The target was a sulfocyanin-like C-terminal domain-containing protein from Deinococcus, possibly represented here by a single domain. Its site consisted mostly of loops, with a nonpolar surface bordered by lysines, and the binder was a helical minibinder of 69 residues. Every structure and binding effect described here was predicted by computation, not measured.

Target sequence: MKNTVMTALLLASTSVVLAQTAAPATTTTPAQPPVITADAAKKLVKISFVAGHGTHNNGLNYNGDAKGEKTLTVPLGWTVEVSLSNAGRMPHDMAIVAGTALPADPFKARLAFPNAATAVVAPSGATAAPTTFVVNRPGSYFVLCRVGKHAQNGMYVKLNVVNGAKAVTYK

Starting binder sequence: QDFTDEEIEEFFEDFSDEQAAEMLERLRRFGIRLTKPVREYFKALAKKYPEADGGELFALFRIYYPEYQ

Structure prediction before any mutation:
């Protein structure tokens, strides 16, 4: 182990899955959910996504999640503040687009709410300024990357905006 | 704003067909003229990011040359 312990020990507890004779190093960084700070009295949620966390889905992920396997639920009418940092090797953004099927061309897709996208974030540790928007229409949405073919290649999680929900969840 | 045939041909000399098509489509959409400096900026980015496709190169271009937003 040359110089970074960061993941080695946490990775060493990944008794990976099935299978092999002991590999000396784990090759995957575990998913870590986005940091979510909710204030129900203000109807405000702050969400910090990390694009390109580890190698899952060829680095095309948010916090190690991809392919709509996770769903963020936000109560209708709440204010959402999103920040995005980029741990990956390629540029990424975050945009919210309505629907239950990915847009045919995410690059041209209309944002579901005004301001519901970050700037494109440079690789290797850069961060975009936070963006704030109100989820004022219930329904199904994607949180996706509009860079290149990233969304088509699975760089998205799901968002549900739910009338009558009391809390933000990510699962 | 269409690009001239000469501008398009020069761009394809420097990039794969797929990269060039992706970059040109995005340049047209944003109303960015394919000037010699713009072509040189993309060449420099492709050298620094040899794995990048045309959409990724365009995203990098917008990051490093924000006057073209």
């Amino acid at each position: 182990m040359k110089n970074t312990v960061m993941t080695a020990l946490l990775l060493a507890s990944t008794s990976v899955v099935l299978a092999q004779t002991a590999a000396p190093a784990t090759t995957t960084t575990p998913a870590q959910p986005p940091v979510i700070t909710a204030d129900a009295a203000k109807k405000l949620v702050k969400i910090s996504f990390v694009a390109g966390h580890g190698t899952h889905n060829n680095g095309l992920n948010y916090n190690g999640d991809a392919k709509g396997e996770k769903t963020l639920t936000v109560p209708l009418g709440w204010t959402v503040e999103v920040s995005l940092s980029n741990a990956g090797r390629m540029p990424h953004d975050m945009a919210i687009v309505a629907g239950t099927a990915l847009p045919a061309d995410p690059f041209k897709a209309r944002l579901a709410f005004p301001n519901a996208a970050t700037a494109v974030v440079a690789p290797s540790g850069a961060t975009a300024a936070p963006t704030t928007f109100v989820v004022n229409r219930p329904g199904s949405y994607f949180v996706l990357c509009r860079v290149g073919k990233h969304a088509q290649n699975g760089m998205y999680v799901k968002l549900n905006v739910v009338n009558g929900a009391k809390a933000v969840t990510y699962k | 704003q269409d690009f001239t045939d000469e501008e398009i041909e020069e761009f394809f000399e420097d990039f794969s067909d797929e990269q060039a098509a992706e970059m040109l489509e995005r340049l047209r959409r944003f109303g960015i003229r394919l000037t010699k400096p713009v072509r040189e900026y993309f060449k420099a980015l492709a050298k620094k990011y040899p794995e990048a496709d045309g959409g990724e190169l365009f995203a990098l271009f917008r990051i490093y040359y924000p006057e073209y937003q």

The target's loops supplied Met90, Pro91, Val120 to Pro123, and Val147 to Lys149, while its helices supplied Phe107, Lys108 and His150. Binder helix 2 faced Phe107 and both lysines, and helix 4 lay across the loops and His150. Below, residues numbered above 69 are the target's, and all others are the binder's unless stated. Each mutant was compared with the parent, the best design up to that point.

## Mutant 1

T4S and K43R altered a loop near the N-terminus and helix 3, where neither residue made lasting contact with the target. Predicted affinity stayed about the same, and the parent was kept. Ser4 and Arg43 also remained off the interface, which probably explained why these conservative substitutions mattered little.

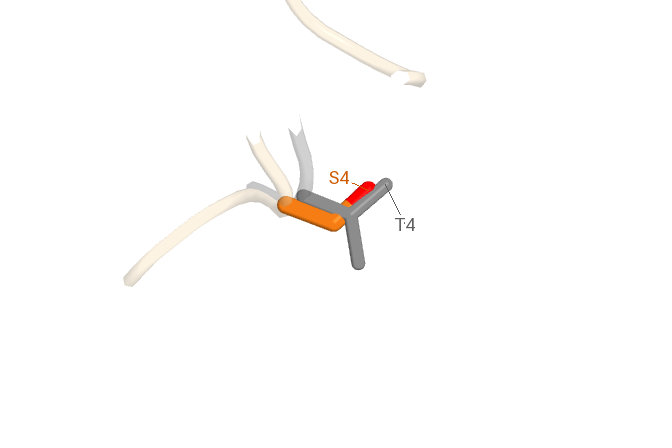
T4S is shown with the old side chain in gray and the new in orange; target residues, blue in these close-ups, were too distant to be drawn. Dashes in these pictures mark polar contacts in a single prediction; only those that persist from model to model count as bonds in the text.

## Mutant 2

E22D and R26H changed helix 2, where Glu22 formed a salt bridge with Lys149 and Arg26 rested against Phe107. The pair was predicted to be roughly affinity-neutral and was not retained. The shorter Asp22 still reached Lys149, and His26 still met Phe107, so both roles appeared to be preserved.

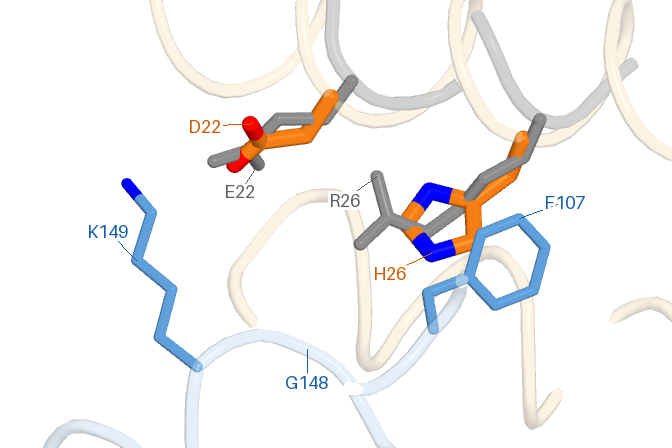
R26H and E22D are shown with target Phe107, Gly148 and Lys149.

## Mutant 3

E25Y, R26I and E56F replaced three charged residues. Glu25 had paired with Lys108 near the like-charged Asp105, Arg26 had touched Phe107, and Glu56 in helix 4 had contacted Met90 and hydrogen-bonded to His150. With these in place, the binder was predicted to bind far more loosely and was discarded. No reliable complex emerged. Losing a salt bridge and a hydrogen bond together was a plausible cause.

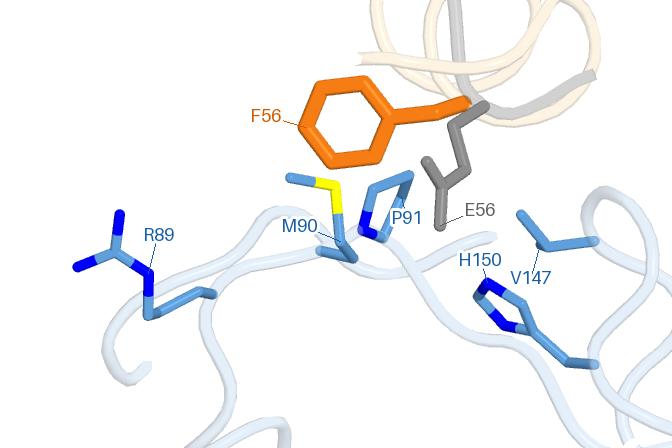
E56F is overlaid on the parent's pose, with target Arg89, Met90, Pro91, Val147 and His150.

## Mutant 4

E22R and E25D altered the partners of Lys149 and Lys108, while Y49W and G55S altered residues that only grazed Pro123 and Val147/Gly148, respectively. When these were introduced, predicted affinity fell sharply, and the parent stood. Trp49 hydrogen-bonded to the Arg89 backbone and met Met90 and Pro123, and Ser55 touched Gly148. However, both salt bridges disappeared, with Arg22 now carrying the same charge as Lys149, and this may have outweighed the gains.

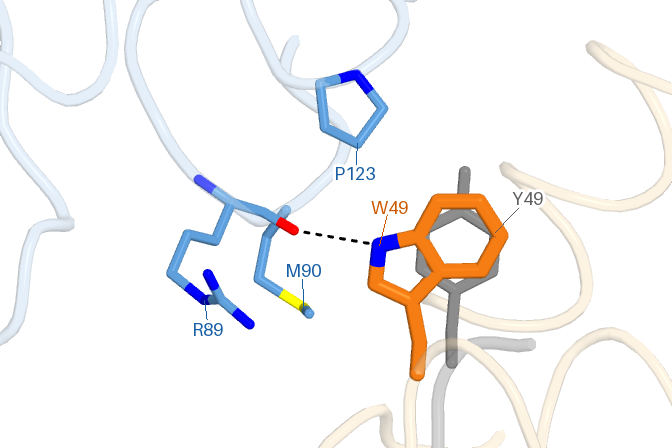
Y49W is shown with target Arg89, Met90 and Pro123.

## Mutant 5

E22D, F30I, A52V and F58N affected the Lys149 salt bridge, a Phe107 contact, a Met90 contact and a residue with no stable partner, respectively. The prediction was a probable large impairment, and the set was dropped. Ile30 still touched Phe107, but Val52 scarcely reached Met90, and Asn58 made no contact. Asp22 lost the bridge it had kept in mutant 2, suggesting that the accompanying substitutions disturbed the fit.

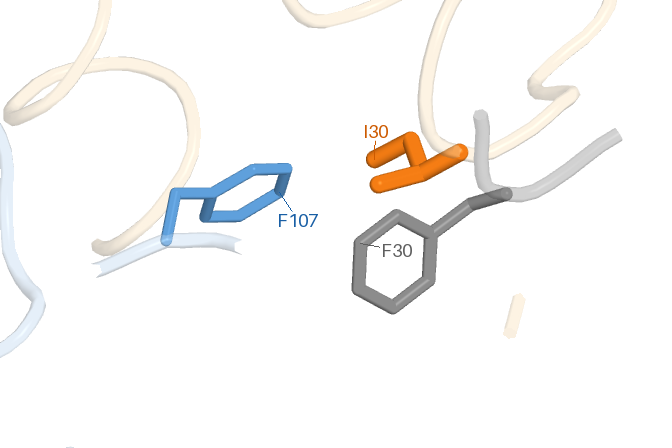
F30I is shown with target Phe107.

## Mutant 6

M23I changed a helix 2 residue that did not engage the target, and I63L changed one in helix 4 that lay against Val120 and Ala122. Predicted affinity went up, and this mutant became the parent. Ile23 stayed off the interface, and Leu63 kept the same partners, so the contacts did not explain the gain. Leucine's different branching or greater helix propensity may have helped, as may internal packing around Ile23.

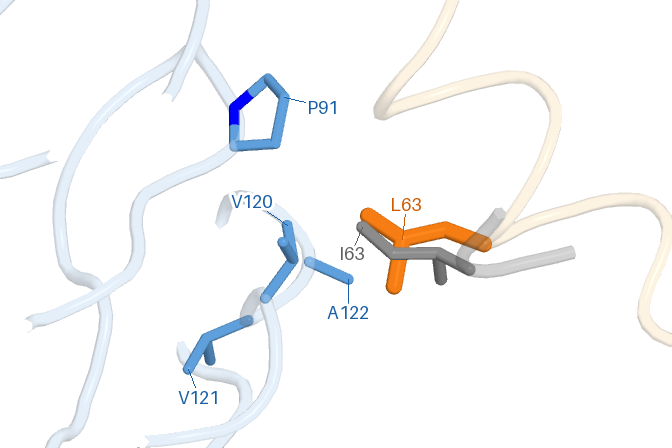
I63L is shown with target Pro91, Val120, Val121 and Ala122.

## Mutant 7

E25D, R29Y and A44L were made together. Glu25 had bridged to Lys108, Arg29 had lain against Phe107 and the like-charged Lys108, and Ala44 had no target partner. The set was predicted to be affinity-enhancing and was carried forward. Asp25 kept the bridge, Tyr29 kept both contacts, and Leu44 made none. Elsewhere, Phe58 reached Phe107, while Glu18 lost its salt bridge to Lys149. Replacing a positive charge beside Lys108 with a neutral ring was a likely contributor, although it was not tested alone.

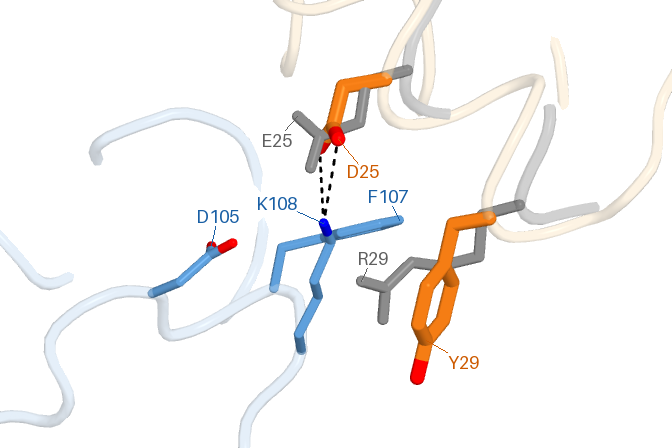
R29Y and E25D are shown with target Asp105, Phe107 and Lys108.

## Mutant 8

L60D, L63F and Y64D changed helix 4, where Leu60 touched Pro91, Leu63 touched Val120 and Ala122, and Tyr64 brushed Ala122 and Pro123. So modified, the binder was expected to bind much more loosely and was set aside. It shifted on the target: Phe63 spread over Pro91 and Val120 to Ala122, and Asp53 bridged to Lys149, but neither new aspartate made steady contact. The nonpolar loops probably offered these carboxylates nothing in exchange for shedding water.

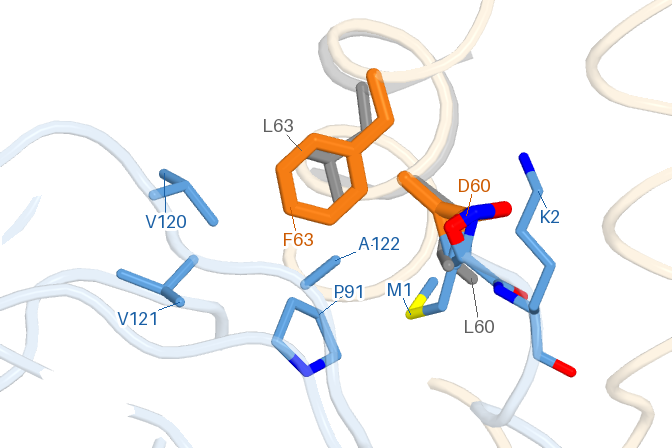
L63F and L60D are shown with the parent overlaid on the new pose, beside target Met1, Lys2, Pro91, Val120, Val121 and Ala122.

## Mutant 9

Y49F and E51S changed a loop in which Tyr49 touched Met90 and Glu51 had no partner. L60D and L63K replaced the leucines facing Pro91 and Val120/Ala122. On introducing all four, predicted affinity dropped steeply, so none was kept. The complex could not be modelled with confidence, perhaps because two charges now confronted a hydrophobic surface.

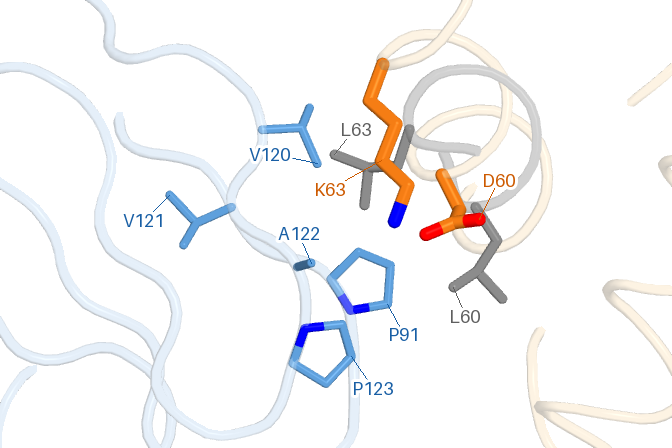
L63K and L60D are shown with target Pro91 and Val120 to Pro123.

## Mutant 10

R26L replaced an arginine lying against Phe107, and E51D shortened a loop residue outside the interface. The computed result was a probable impairment, leaving the parent unchanged. Leu26 still touched Phe107, and Glu18 regained Lys149, but Tyr29 lost its Phe107 contact. Leucine may have altered how neighbouring side chains fitted around that ring, although E51D could not be excluded.

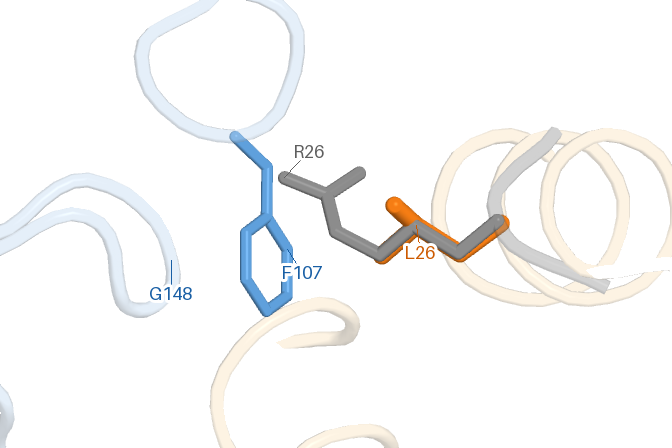
R26L is shown with target Phe107 and Gly148.

## Mutant 11

R26H changed a Phe107 contact, while A59E, L60E and L63M changed the helix 4 residues touching Pro91/Val147, Pro91 and Val120/Ala122, respectively. Predicted affinity went down, and the mutant was not pursued. His26 kept Phe107, Glu59 added Val120, and Met63 added Pro91, whereas Glu60 only skimmed Pro91 and Pro123. Glu18 recovered Lys149, and Phe58 left Phe107. Two acids against nonpolar loops probably cost more than the added contacts returned.

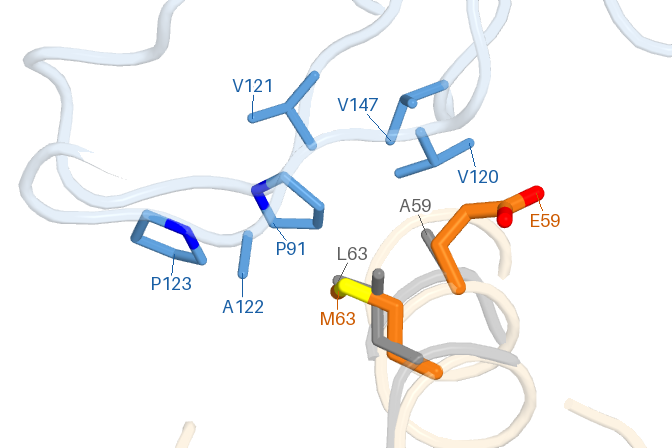
L63M and A59E are shown with target Pro91, Val120 to Pro123, and Val147.

## Mutant 12

T4S and P37A changed residues away from the target, R26H changed a Phe107 contact, and D53E lengthened a loop residue that lightly touched Gly148 and Lys149. The combination was predicted to be affinity-enhancing and became the parent. Glu53 lay against Lys149 and hydrogen-bonded to its backbone, and His26 kept Phe107. Ala52 regained Met90, while Phe58 lost Phe107. Glutamate's longer reach may have helped, as may alanine in helix 3, but neither was isolated.

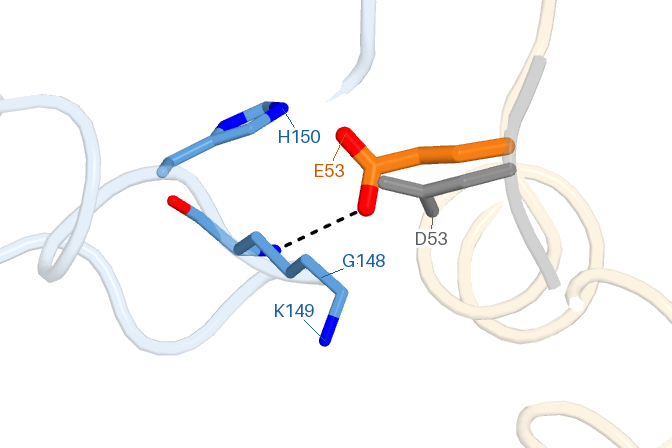
D53E is shown with target Gly148, Lys149 and His150.

## Mutant 13

E22F, Y29S and E56H replaced the residues engaging Lys149, Phe107/Lys108 and Met90/His150, respectively. With them, the binder was modelled as binding far more loosely and was rejected. In a shifted pose, Phe22 met Phe107, Ser29 hydrogen-bonded to Lys108, and His56 touched Met90 and Pro91 while still hydrogen-bonding to His150. His26 and Tyr49 gained contacts, but Ala52 left Met90 and Ala59 left Pro91. The new interactions apparently could not compensate for two lost carboxylates and the tyrosine ring.

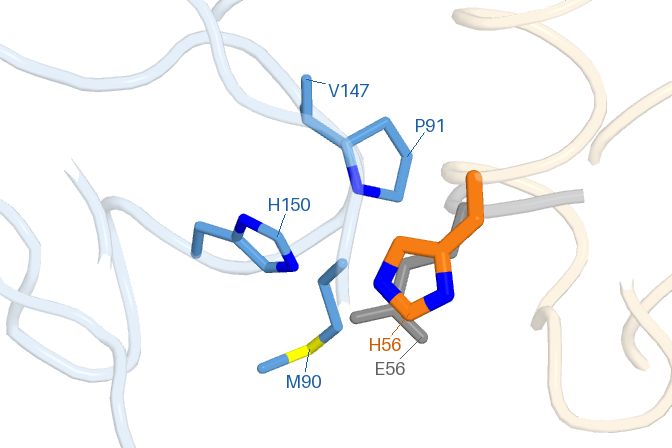
E56H is shown with target Met90, Pro91, Val147 and His150.

## Mutant 14

H26Y enlarged a ring touching Phe107, and E56I replaced the glutamate that met Met90 and His150. When both were introduced, predicted affinity fell greatly, and the parent was retained. No dependable binding mode was found. Isoleucine could not hydrogen-bond to His150 through its side chain, a likely factor, although crowding by Tyr26 was also possible.

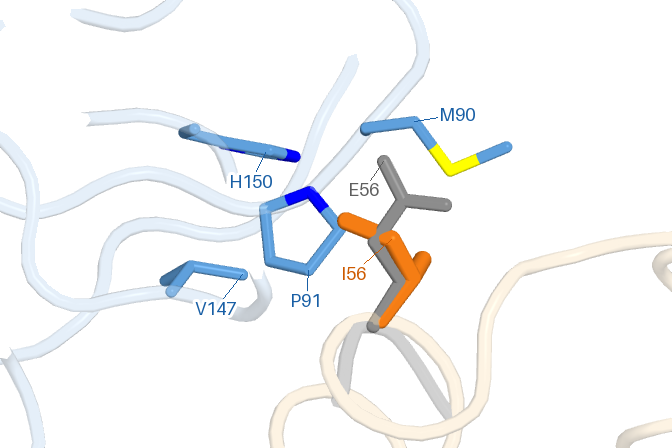
E56I is overlaid on the parent's pose, with target Met90, Pro91, Val147 and His150.

## Mutant 15

F12R and E67Q changed residues outside the interface, F30Y added a hydroxyl to a ring touching Phe107, and E53G removed the side chain engaging Lys149. The prediction was probably little net change, so the parent stayed. Tyr30 kept Phe107, while Arg12, Gly53 and Gln67 made no lasting contacts. Unless another substitution compensated, Glu53 was therefore dispensable, which weakened its claim to the gain in mutant 12.

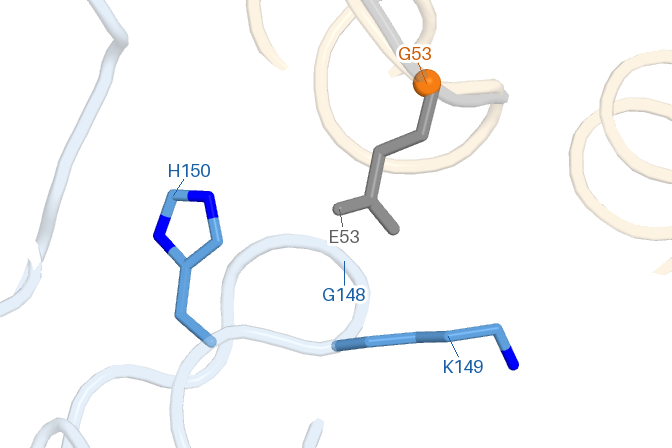
E53G is shown with target Gly148, Lys149 and His150.

## Mutant 16

Y29E and F30V replaced two aromatic residues against Phe107, with Tyr29 also touching Lys108, and L60E replaced the leucine on Pro91 and Pro123. Predicted affinity went down markedly, and the set was abandoned. Glu29 and Val30 kept their partners, though Glu29 formed no salt bridge, and Glu60 kept only Pro91. Phe58 reached Phe107, and Ala52 lost Met90. Thinner hydrophobic coverage of both patches was the likely cause.

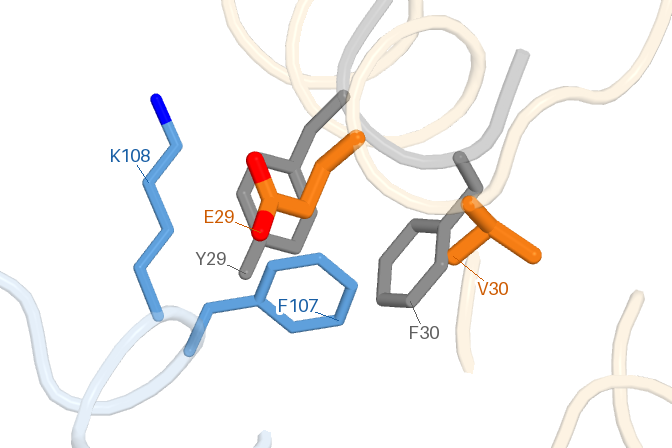
Y29E and F30V are shown with target Phe107 and Lys108.

## Mutant 17

S4T, I23M, Y29R and L63I restored four starting residues. Ser4 and Ile23 had no target partners, Tyr29 touched Phe107 and Lys108, and Leu63 touched Val120 and Ala122. The reversion was predicted to be affinity-reducing and was not kept. Ile63 held the same contacts. Arg29 bridged to Asp105 but again sat near Lys108, which lost its bridge to Asp25. This was consistent with a penalty for positive charge at position 29, although the substitutions of mutant 6 were also undone.

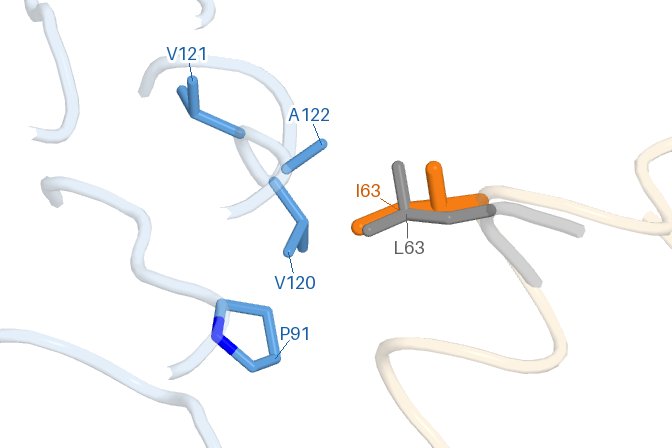
L63I is shown with target Pro91, Val120, Val121 and Ala122.

## Mutant 18

F30M, E56H, A59F and L63I altered the contacts with Phe107, Met90/His150, Pro91/Val147 and Val120/Ala122, respectively. Carrying all four, the binder was predicted to bind much more loosely and did not replace the parent. Its placement on the target was uncertain. Phenylalanine may have been too bulky for the space Ala59 occupied, compounding the loss of Glu56 and the Phe30 ring.

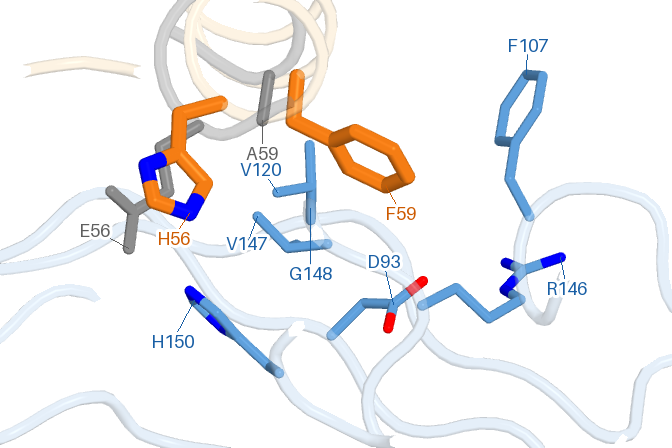
E56H and A59F are shown with target Asp93, Phe107, Val120, Arg146, Val147, Gly148 and His150.

## Mutant 19

H26W and Y29W enlarged two rings against Phe107, the latter also touching Lys108, and E56K reversed the charge beside Met90 and His150. When these were introduced, predicted affinity fell heavily, and the parent remained. No credible complex was obtained. The tryptophans may have crowded Phe107, and lysine could not replace glutamate as a hydrogen-bond acceptor.

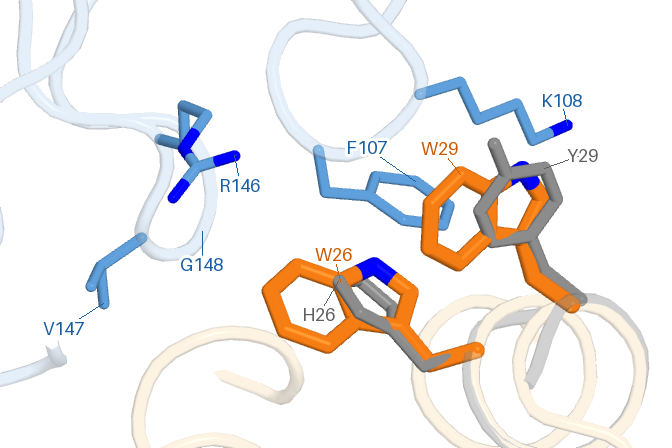
Y29W and H26W are overlaid on the parent's pose, with target Phe107, Lys108, Arg146, Val147 and Gly148.

## Final design and preferences of the site

The best design was mutant 12, which combined T4S, M23I, E25D, R26H, R29Y, P37A, A44L, D53E and I63L from mutants 6, 7 and 12. It was predicted to bind far better than the starting binder, with a confidently modelled interface.

Final binder sequence: QDFSDEEIEEFFEDFSDEQAAEILDHLRYFGIRLTKAVREYFKLLAKKYPEAEGGELFALFRLYYPEYQ

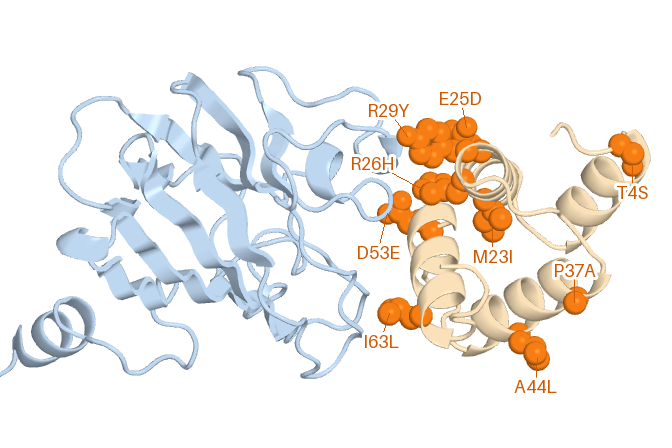
The whole final complex is shown with the target in pale blue, the binder in pale orange, and side chains differing from the start as orange spheres.

Because substitutions were always grouped, preferences at single positions remained inferences. On helix 2, the predictions favored acids at 22 and 25 to pair with Lys149 and Lys108, and rings around Phe107: histidine at 26 (arginine also served), tyrosine at 29, and phenylalanine or tyrosine at 30. Mutants with positive charge restored at 29, or a nonaromatic residue at 30, fared worse.

On helix 4, the predictions favored glutamate at 56 for its hydrogen bond to His150, and every mutant lacking it did far worse. They also favored small residues at 52 and 59, against Met90 and Pro91/Val147, and leucines at 60 and 63, covering Pro91, Val120, Ala122 and Pro123. Glu53 added a contact with Lys149 but appeared optional. They consistently disfavored mutants that placed charge against these nonpolar loops, above all an acid at 60, and new contacts elsewhere did not make up for it.